# Reshaping a nanobody against a legumin type B-like protein

The surface this nanobody covers is rich in aromatic side chains, set on β-strands and bordered by loops and a few charged residues. It belongs to a legumin type B-like protein from Pentapetalae, and the sequence used may be just one domain.

Target: METDLSPKLAKKVYGGDGGAYYAWCPEELPMLRQGNIGAAKLALEKNGFALPRYSDSAKVAYVLQGSGVAGVVLPEKEEKVVAIKKGDAIALPFGVVTWWYNKEDTELVVLFLGDTKTGHKAGSFTDFYLTGSNGIWRCARY

Starting nanobody: DVQLQASGGGSVQAGGSLRLSCVASQNILSFEAMGWYRQVPGSQRERVALILRGQIFLAGSVEGRFTISRDNAKNSIYLQMNNLKPEDSAVYYCRADSANPYWGQGTQVTVSS

Structures and outcomes here are all computed, with each effect on binding judged from a modelled interface rather than measured. Residues are numbered sequentially along each chain, not by an antibody scheme.

At the start, binder L52 and R53 lie against target F49, and R53 forms a salt bridge with target E79. Binder F57 rests on target Y101, while several binder residues gather around the target's terminal Y142. Each variant is compared with the working design, the best so far.

## F57→W/D97→V/A99→Y

What do one change in CDR2 and two in CDR3 do together?

Result: Predicted affinity falls. Binder W57 and V97 keep their predecessors' partners, and Y99 reaches target Y129, where alanine only grazed other residues. The added packing does not explain the loss, and no single change can be blamed.

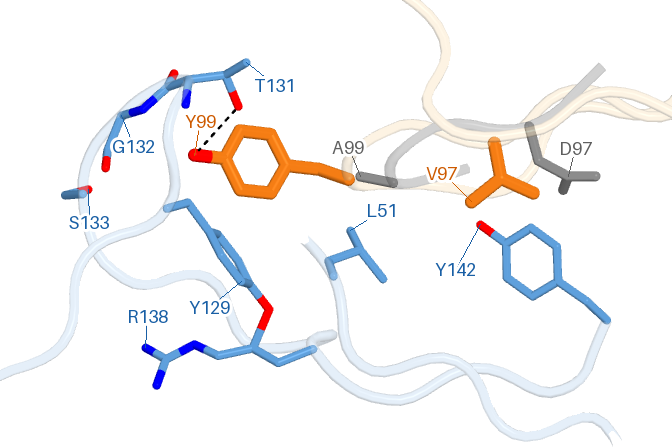
A99→Y and D97→V near target Y129 and Y142, with old side chains gray, new ones orange and target residues blue. Here and below, any dashes link polar atoms that lie close in one sampled model; a bond that most other predictions lack is treated as absent in the text.

## F57→D

How does aspartate fare in place of this CDR2 phenylalanine?

Result: The calculation disfavors it. The ring packed against target Y101 and K103, but the short carboxylate hardly reaches either. Any attraction to the lysine apparently fails to repay the lost packing.

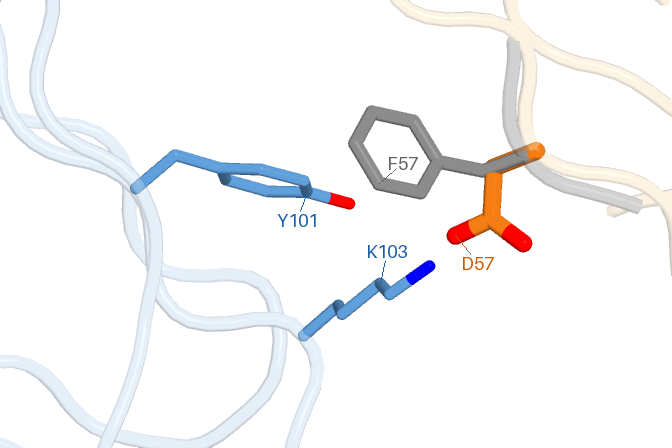
F57→D beside target Y101 and K103.

## F57→W

What about tryptophan there, on its own?

Result: The predicted effect is negative. Tryptophan meets target Y101 and K103 just as phenylalanine did, so the contacts offer no clear reason. The larger ring may simply fit less well.

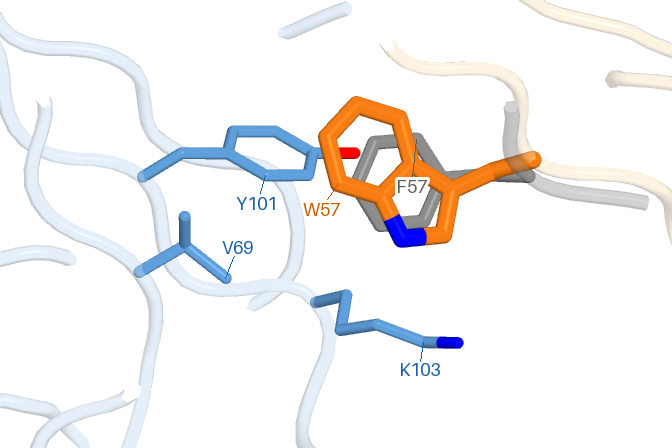
F57→W with target V69, Y101 and K103.

## L52→V

What follows from shortening this CDR2 leucine to valine?

Result: The change is predicted to be strongly deleterious. Leucine sat among target F49, Y101 and Y142, and with valine no reliable binding pose emerges. A shorter, β-branched side chain probably cannot fill the space between those rings.

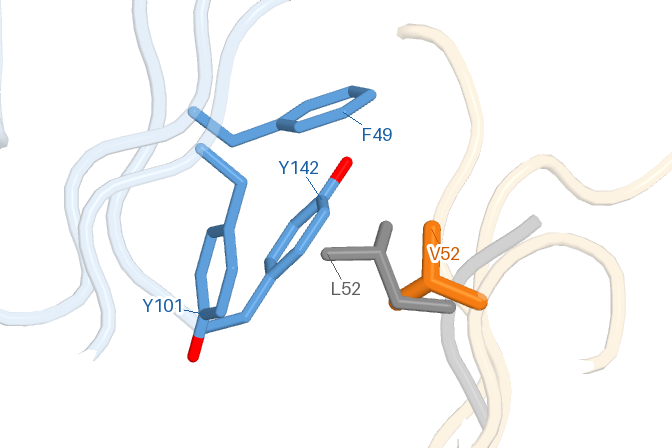
L52→V, laid onto the earlier pose, with target F49, Y101 and Y142.

## D97→L

How does leucine compare with aspartate in CDR3?

Result: Predicted affinity rises, and this becomes the working design. Both residues pack against target Y142, but in this pose a nonpolar side chain plausibly suits the ring better than a carboxylate. Binder L52 also gains contact with target W99.

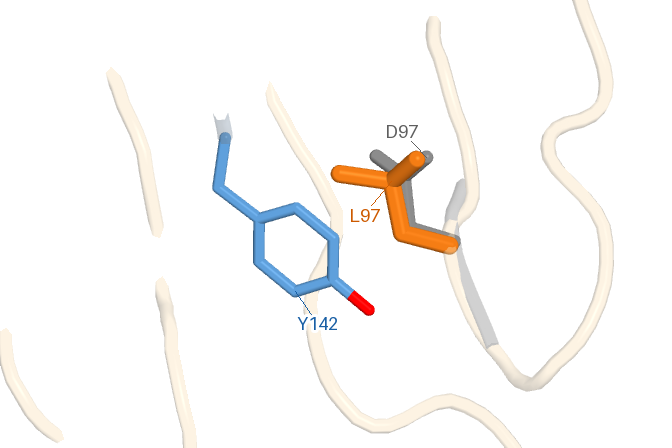
D97→L next to target Y142.

## E32→D/R53→M/L97→E

What happens with a change in each CDR?

Result: The calculation heavily disfavors the set, and the nanobody cannot be placed with confidence. The original residues touched target F49, P52, W99, E79 and Y142. Without a pose, it is unclear which of those contacts matters most.

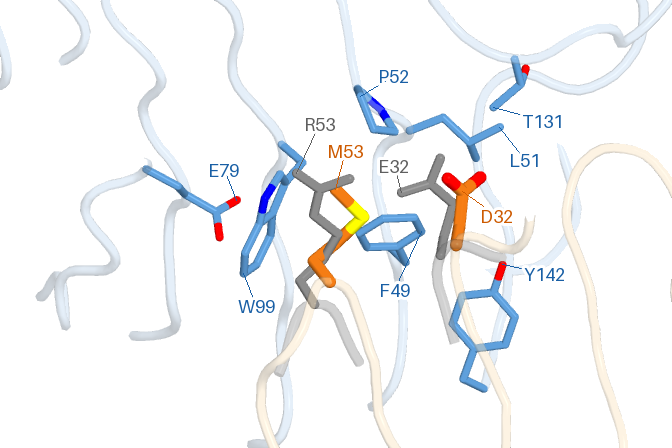
R53→M and E32→D with target F49, P52, E79 and W99.

## R53→M

What does the CDR2 methionine do alone?

Result: Predicted affinity drops sharply. Methionine keeps arginine's packing on target F49 and W99 and adds P52, but it cannot form the salt bridge to E79. That charge pair seems important in this pose.

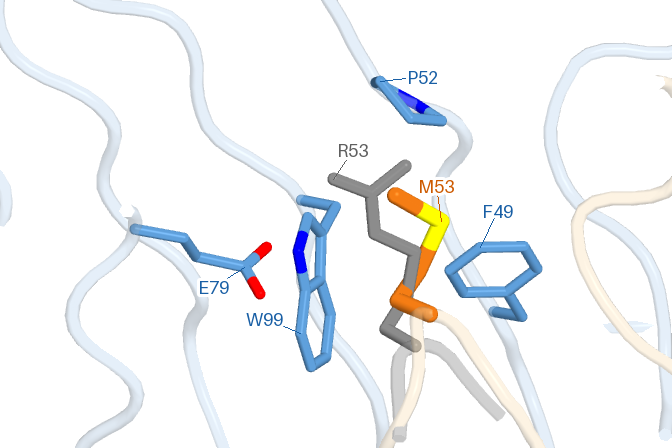
R53→M among target F49, P52, E79 and W99.

## E32→D/R53→M

And the same methionine paired with aspartate in CDR1?

Result: Again the predicted effect is strongly negative. The bridge to target E79 is missing, and the shorter binder D32 keeps target F49 but loses P52. The methionine could account for much of this, given its showing alone.

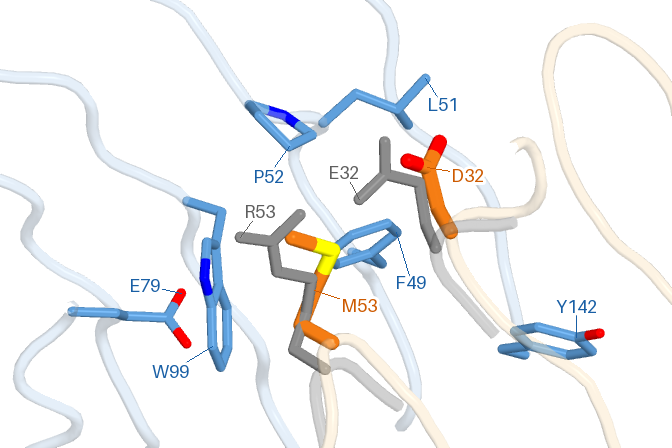
R53→M and E32→D near target F49, P52, E79 and W99.

## L52→F/L97→F/N100→M

How do two phenylalanines and a methionine fare across CDR2 and CDR3?

Result: They are predicted to diminish binding severely, and no dependable pose is found. Binder L52 was already surrounded by target aromatics and L97 lay on target Y142, while N100 only brushed target I136. Crowding is plausible, though the changes cannot be separated.

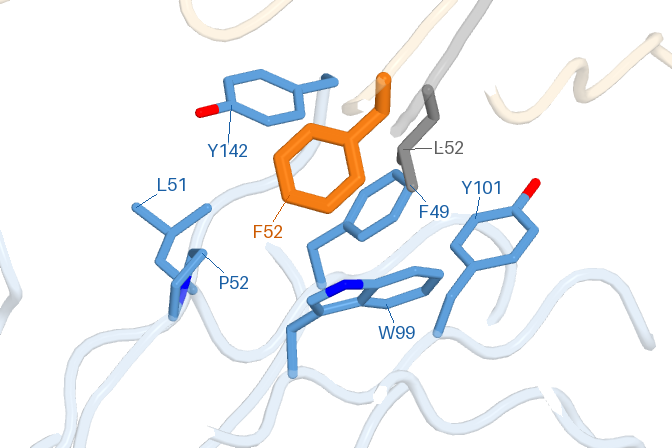
L52→F with target F49, W99, Y101 and Y142.

## E32→T

What does threonine do at this CDR1 position?

Result: It is predicted to be deleterious. Glutamate spanned target F49 and P52, whereas threonine touches only F49. In this pose, the shorter reach may be the cost.

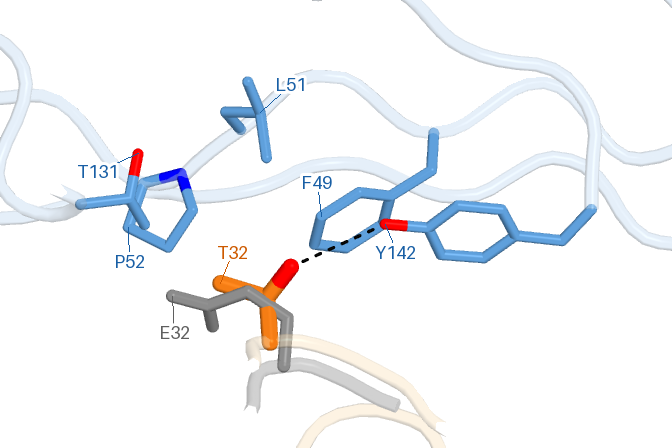
E32→T near target F49 and P52.

## E32→D/L97→E

What comes of aspartate in CDR1 with glutamate in CDR3?

Result: Predicted affinity falls steeply. Binder D32 still meets target F49 and P52, and E97 still meets target Y142, so lost contacts are not the explanation. Returning a charge to the face of Y142 may contribute.

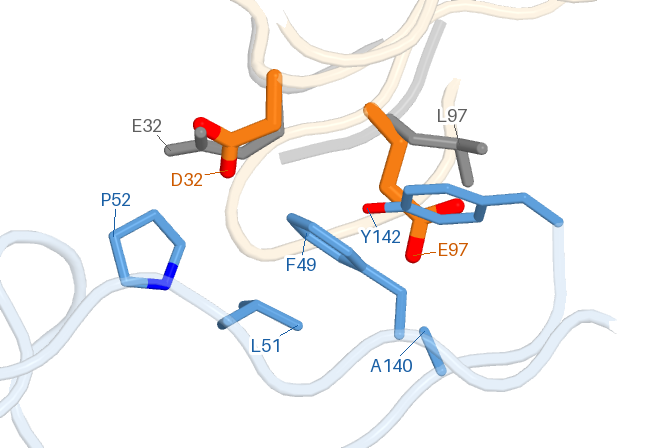
E32→D and L97→E with target F49, P52 and Y142.

## E32→D/G54→N/L97→E

What if that pair is joined by asparagine in CDR2?

Result: The calculation favors this variant, and all three changes enter the working design. The pose shifts. Binder D32 leaves target F49 and hydrogen-bonds to T131, including its backbone. Binder E97 moves from target Y142 to L51, despite the like charge of target D17 nearby. The framework's R47 trades its hydrogen bonds to target Y101 and Y142 for one to the backbone of target N47, and packs on target F49.

Only G54→N separates this from the previous variant, so it makes the difference in this background. Yet N54 merely grazes target E79, which explains little. Replacing a flexible glycine may alter the loop's preferred shape.

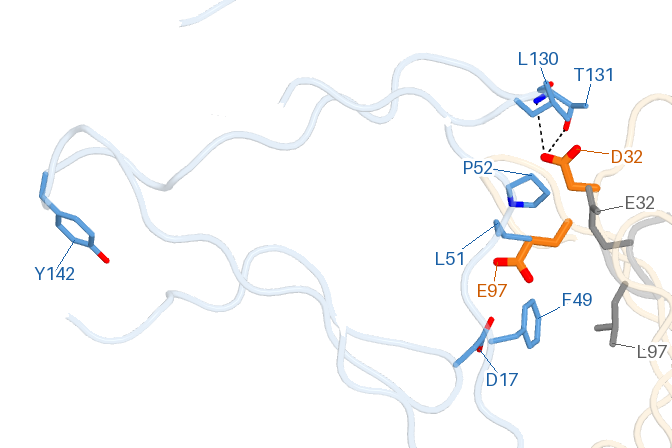
E32→D and L97→E with target D17, L51, P52, T131 and Y142.

## A33→F/E97→H

What is the effect of rings at these CDR1 and CDR3 positions?

Result: The pair is strongly disfavored by the calculation, with no trustworthy pose. Histidine would remove the like-charge pairing with target D17, but binder A33 lay at the edge of target F49 and L51, where phenylalanine may not fit. Either change could be responsible.

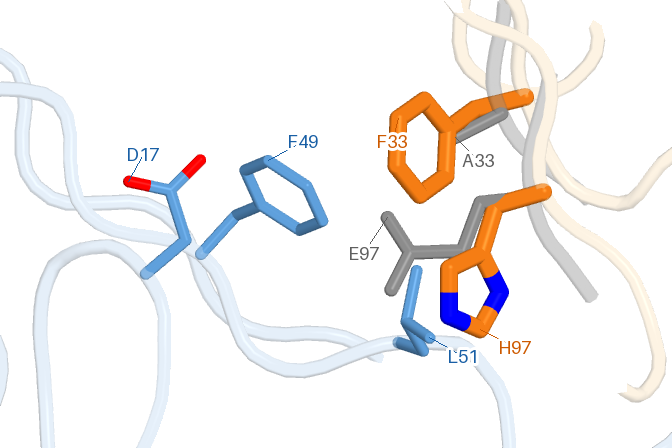
E97→H and A33→F near target D17, F49 and L51.

## R53→G/F57→T/A99→L

How do two smaller CDR2 residues and a larger CDR3 residue fare?

Result: Predicted affinity plunges, and the model settles on no convincing arrangement. In the shifted pose, binder R53 packed on target P52, W99 and L130, F57 on target W99 and Y101, and A99 on target Y129. Removing so much CDR2 packing is a likely cause, though it is not isolated.

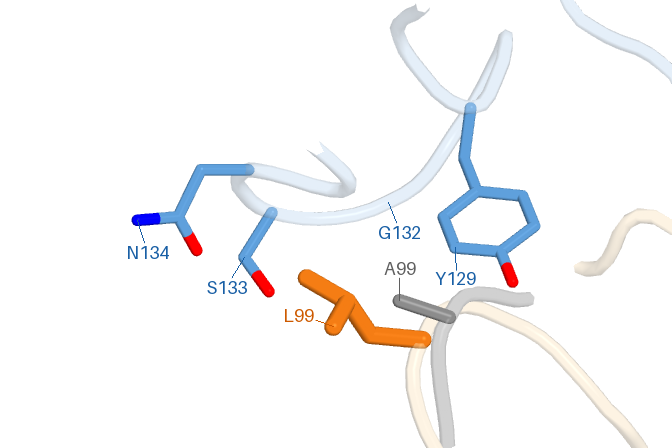
A99→L, laid onto the earlier pose, near target Y129 and N134.

## L52→P

What does proline do in place of the CDR2 leucine?

Result: The predicted effect is severely negative, and the complex is no longer modelled with confidence. Leucine packed against target F49 and W99. Proline, like valine, has less reach, and it may also distort the backbone.

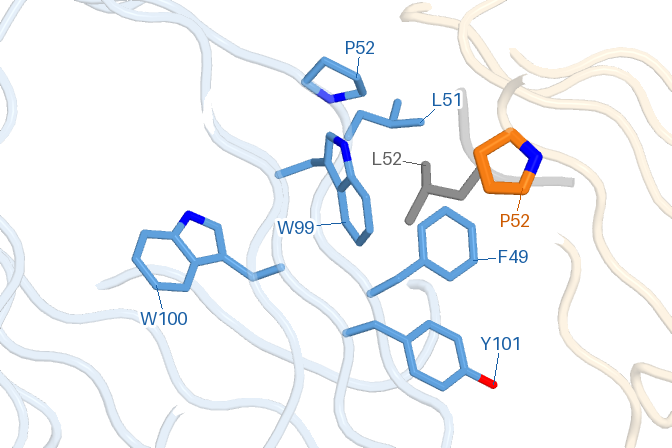
L52→P, laid onto the earlier pose, with target F49, W99 and Y101.

## D32→G/R53→M

How does glycine in CDR1 combine with methionine in CDR2?

Result: The pair is predicted to boost binding and is carried forward. Binder G32 gives up aspartate's hydrogen bonds to target T131, while M53 preserves arginine's packing on target P52, W99 and L130. Binder L52 gains target Y101, and binder Q55 hydrogen-bonds to target E79.

In this pose arginine had no salt bridge to lose, which may be why methionine is now acceptable. Neither change can take the credit alone.

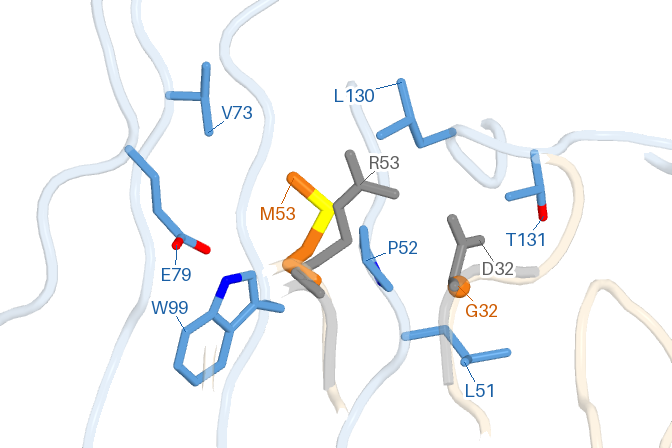
R53→M and D32→G with target P52, W99, L130 and T131.

## G32→Y/F57→L

What follows from tyrosine in CDR1 and leucine in CDR2?

Result: The calculation disfavors this by a wide margin. Binder Y32 packs on target L130 and T131, but binder S30 loses its backbone hydrogen bond to T131. Binder L57 loses target W99, and binder L50 and L52 lose target Y101. The tyrosine may push the surfaces apart, or the leucine may leave a gap.

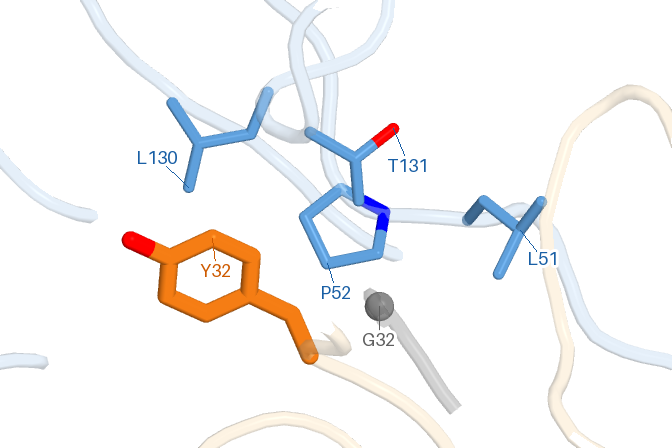
G32→Y beside target P52, L130 and T131.

## L29→S

What does serine do in place of this CDR1 leucine?

Result: The change is predicted to be neutral, and the working design stands. Leucine only skimmed target T131, and serine has no lasting contact, as expected of a peripheral position. Among small rearrangements, the hydrogen bond to target E79 passes from binder Q55 to N54.

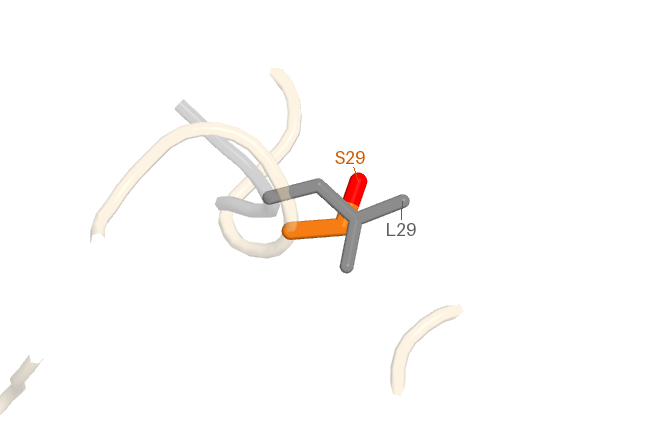
L29→S, with no target residue close enough to draw.

## The resulting design

The best design carries E32→G/R53→M/G54→N/D97→E relative to the start. Its predicted binding is far better, and its interface is modelled with confidence.

Final nanobody: DVQLQASGGGSVQAGGSLRLSCVASQNILSFGAMGWYRQVPGSQRERVALILMNQIFLAGSVEGRFTISRDNAKNSIYLQMNNLKPEDSAVYYCRAESANPYWGQGTQVTVSS

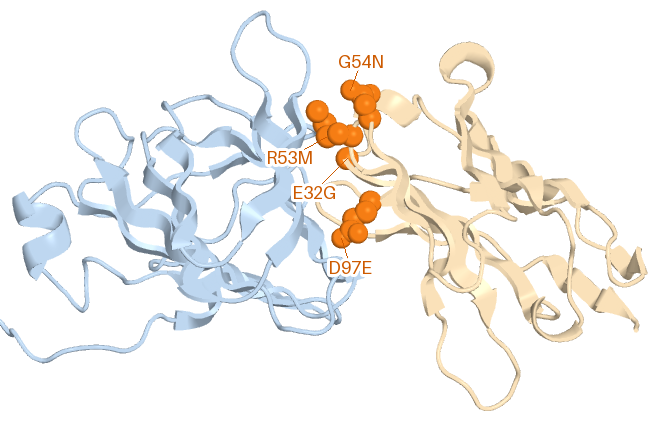
The final complex, with the target pale blue, the binder pale orange and changed side chains as orange spheres.

## What this target wants

The predictions favor nonpolar CDR2 side chains spread across target F49, P52, W99 and Y101. Binder L52 is central, with L50 alongside, M53 reaching target L130, and F57 covering target W99 and Y101. Fit seems to matter as much as hydrophobicity: valine and proline at 52 are heavily disfavored, and phenylalanine at 57 is preferred to both tryptophan and aspartate.

Polar contacts frame that core, linking binder S30 to target T131, binder R47 to the backbone of target N47, and binder Q55 to target E79. Asparagine at binder 54 is favored in combination with D32 and E97, and accompanies the shift in pose.

Other preferences depend on the pose. The starting arrangement favors arginine at binder 53 for its salt bridge and leucine at 97 against target Y142, while the final one accommodates methionine and glutamate. In that final pose, the predictions lean toward small residues at binder 32 and 33 and away from bulky rings, though those rings were only tried alongside other changes.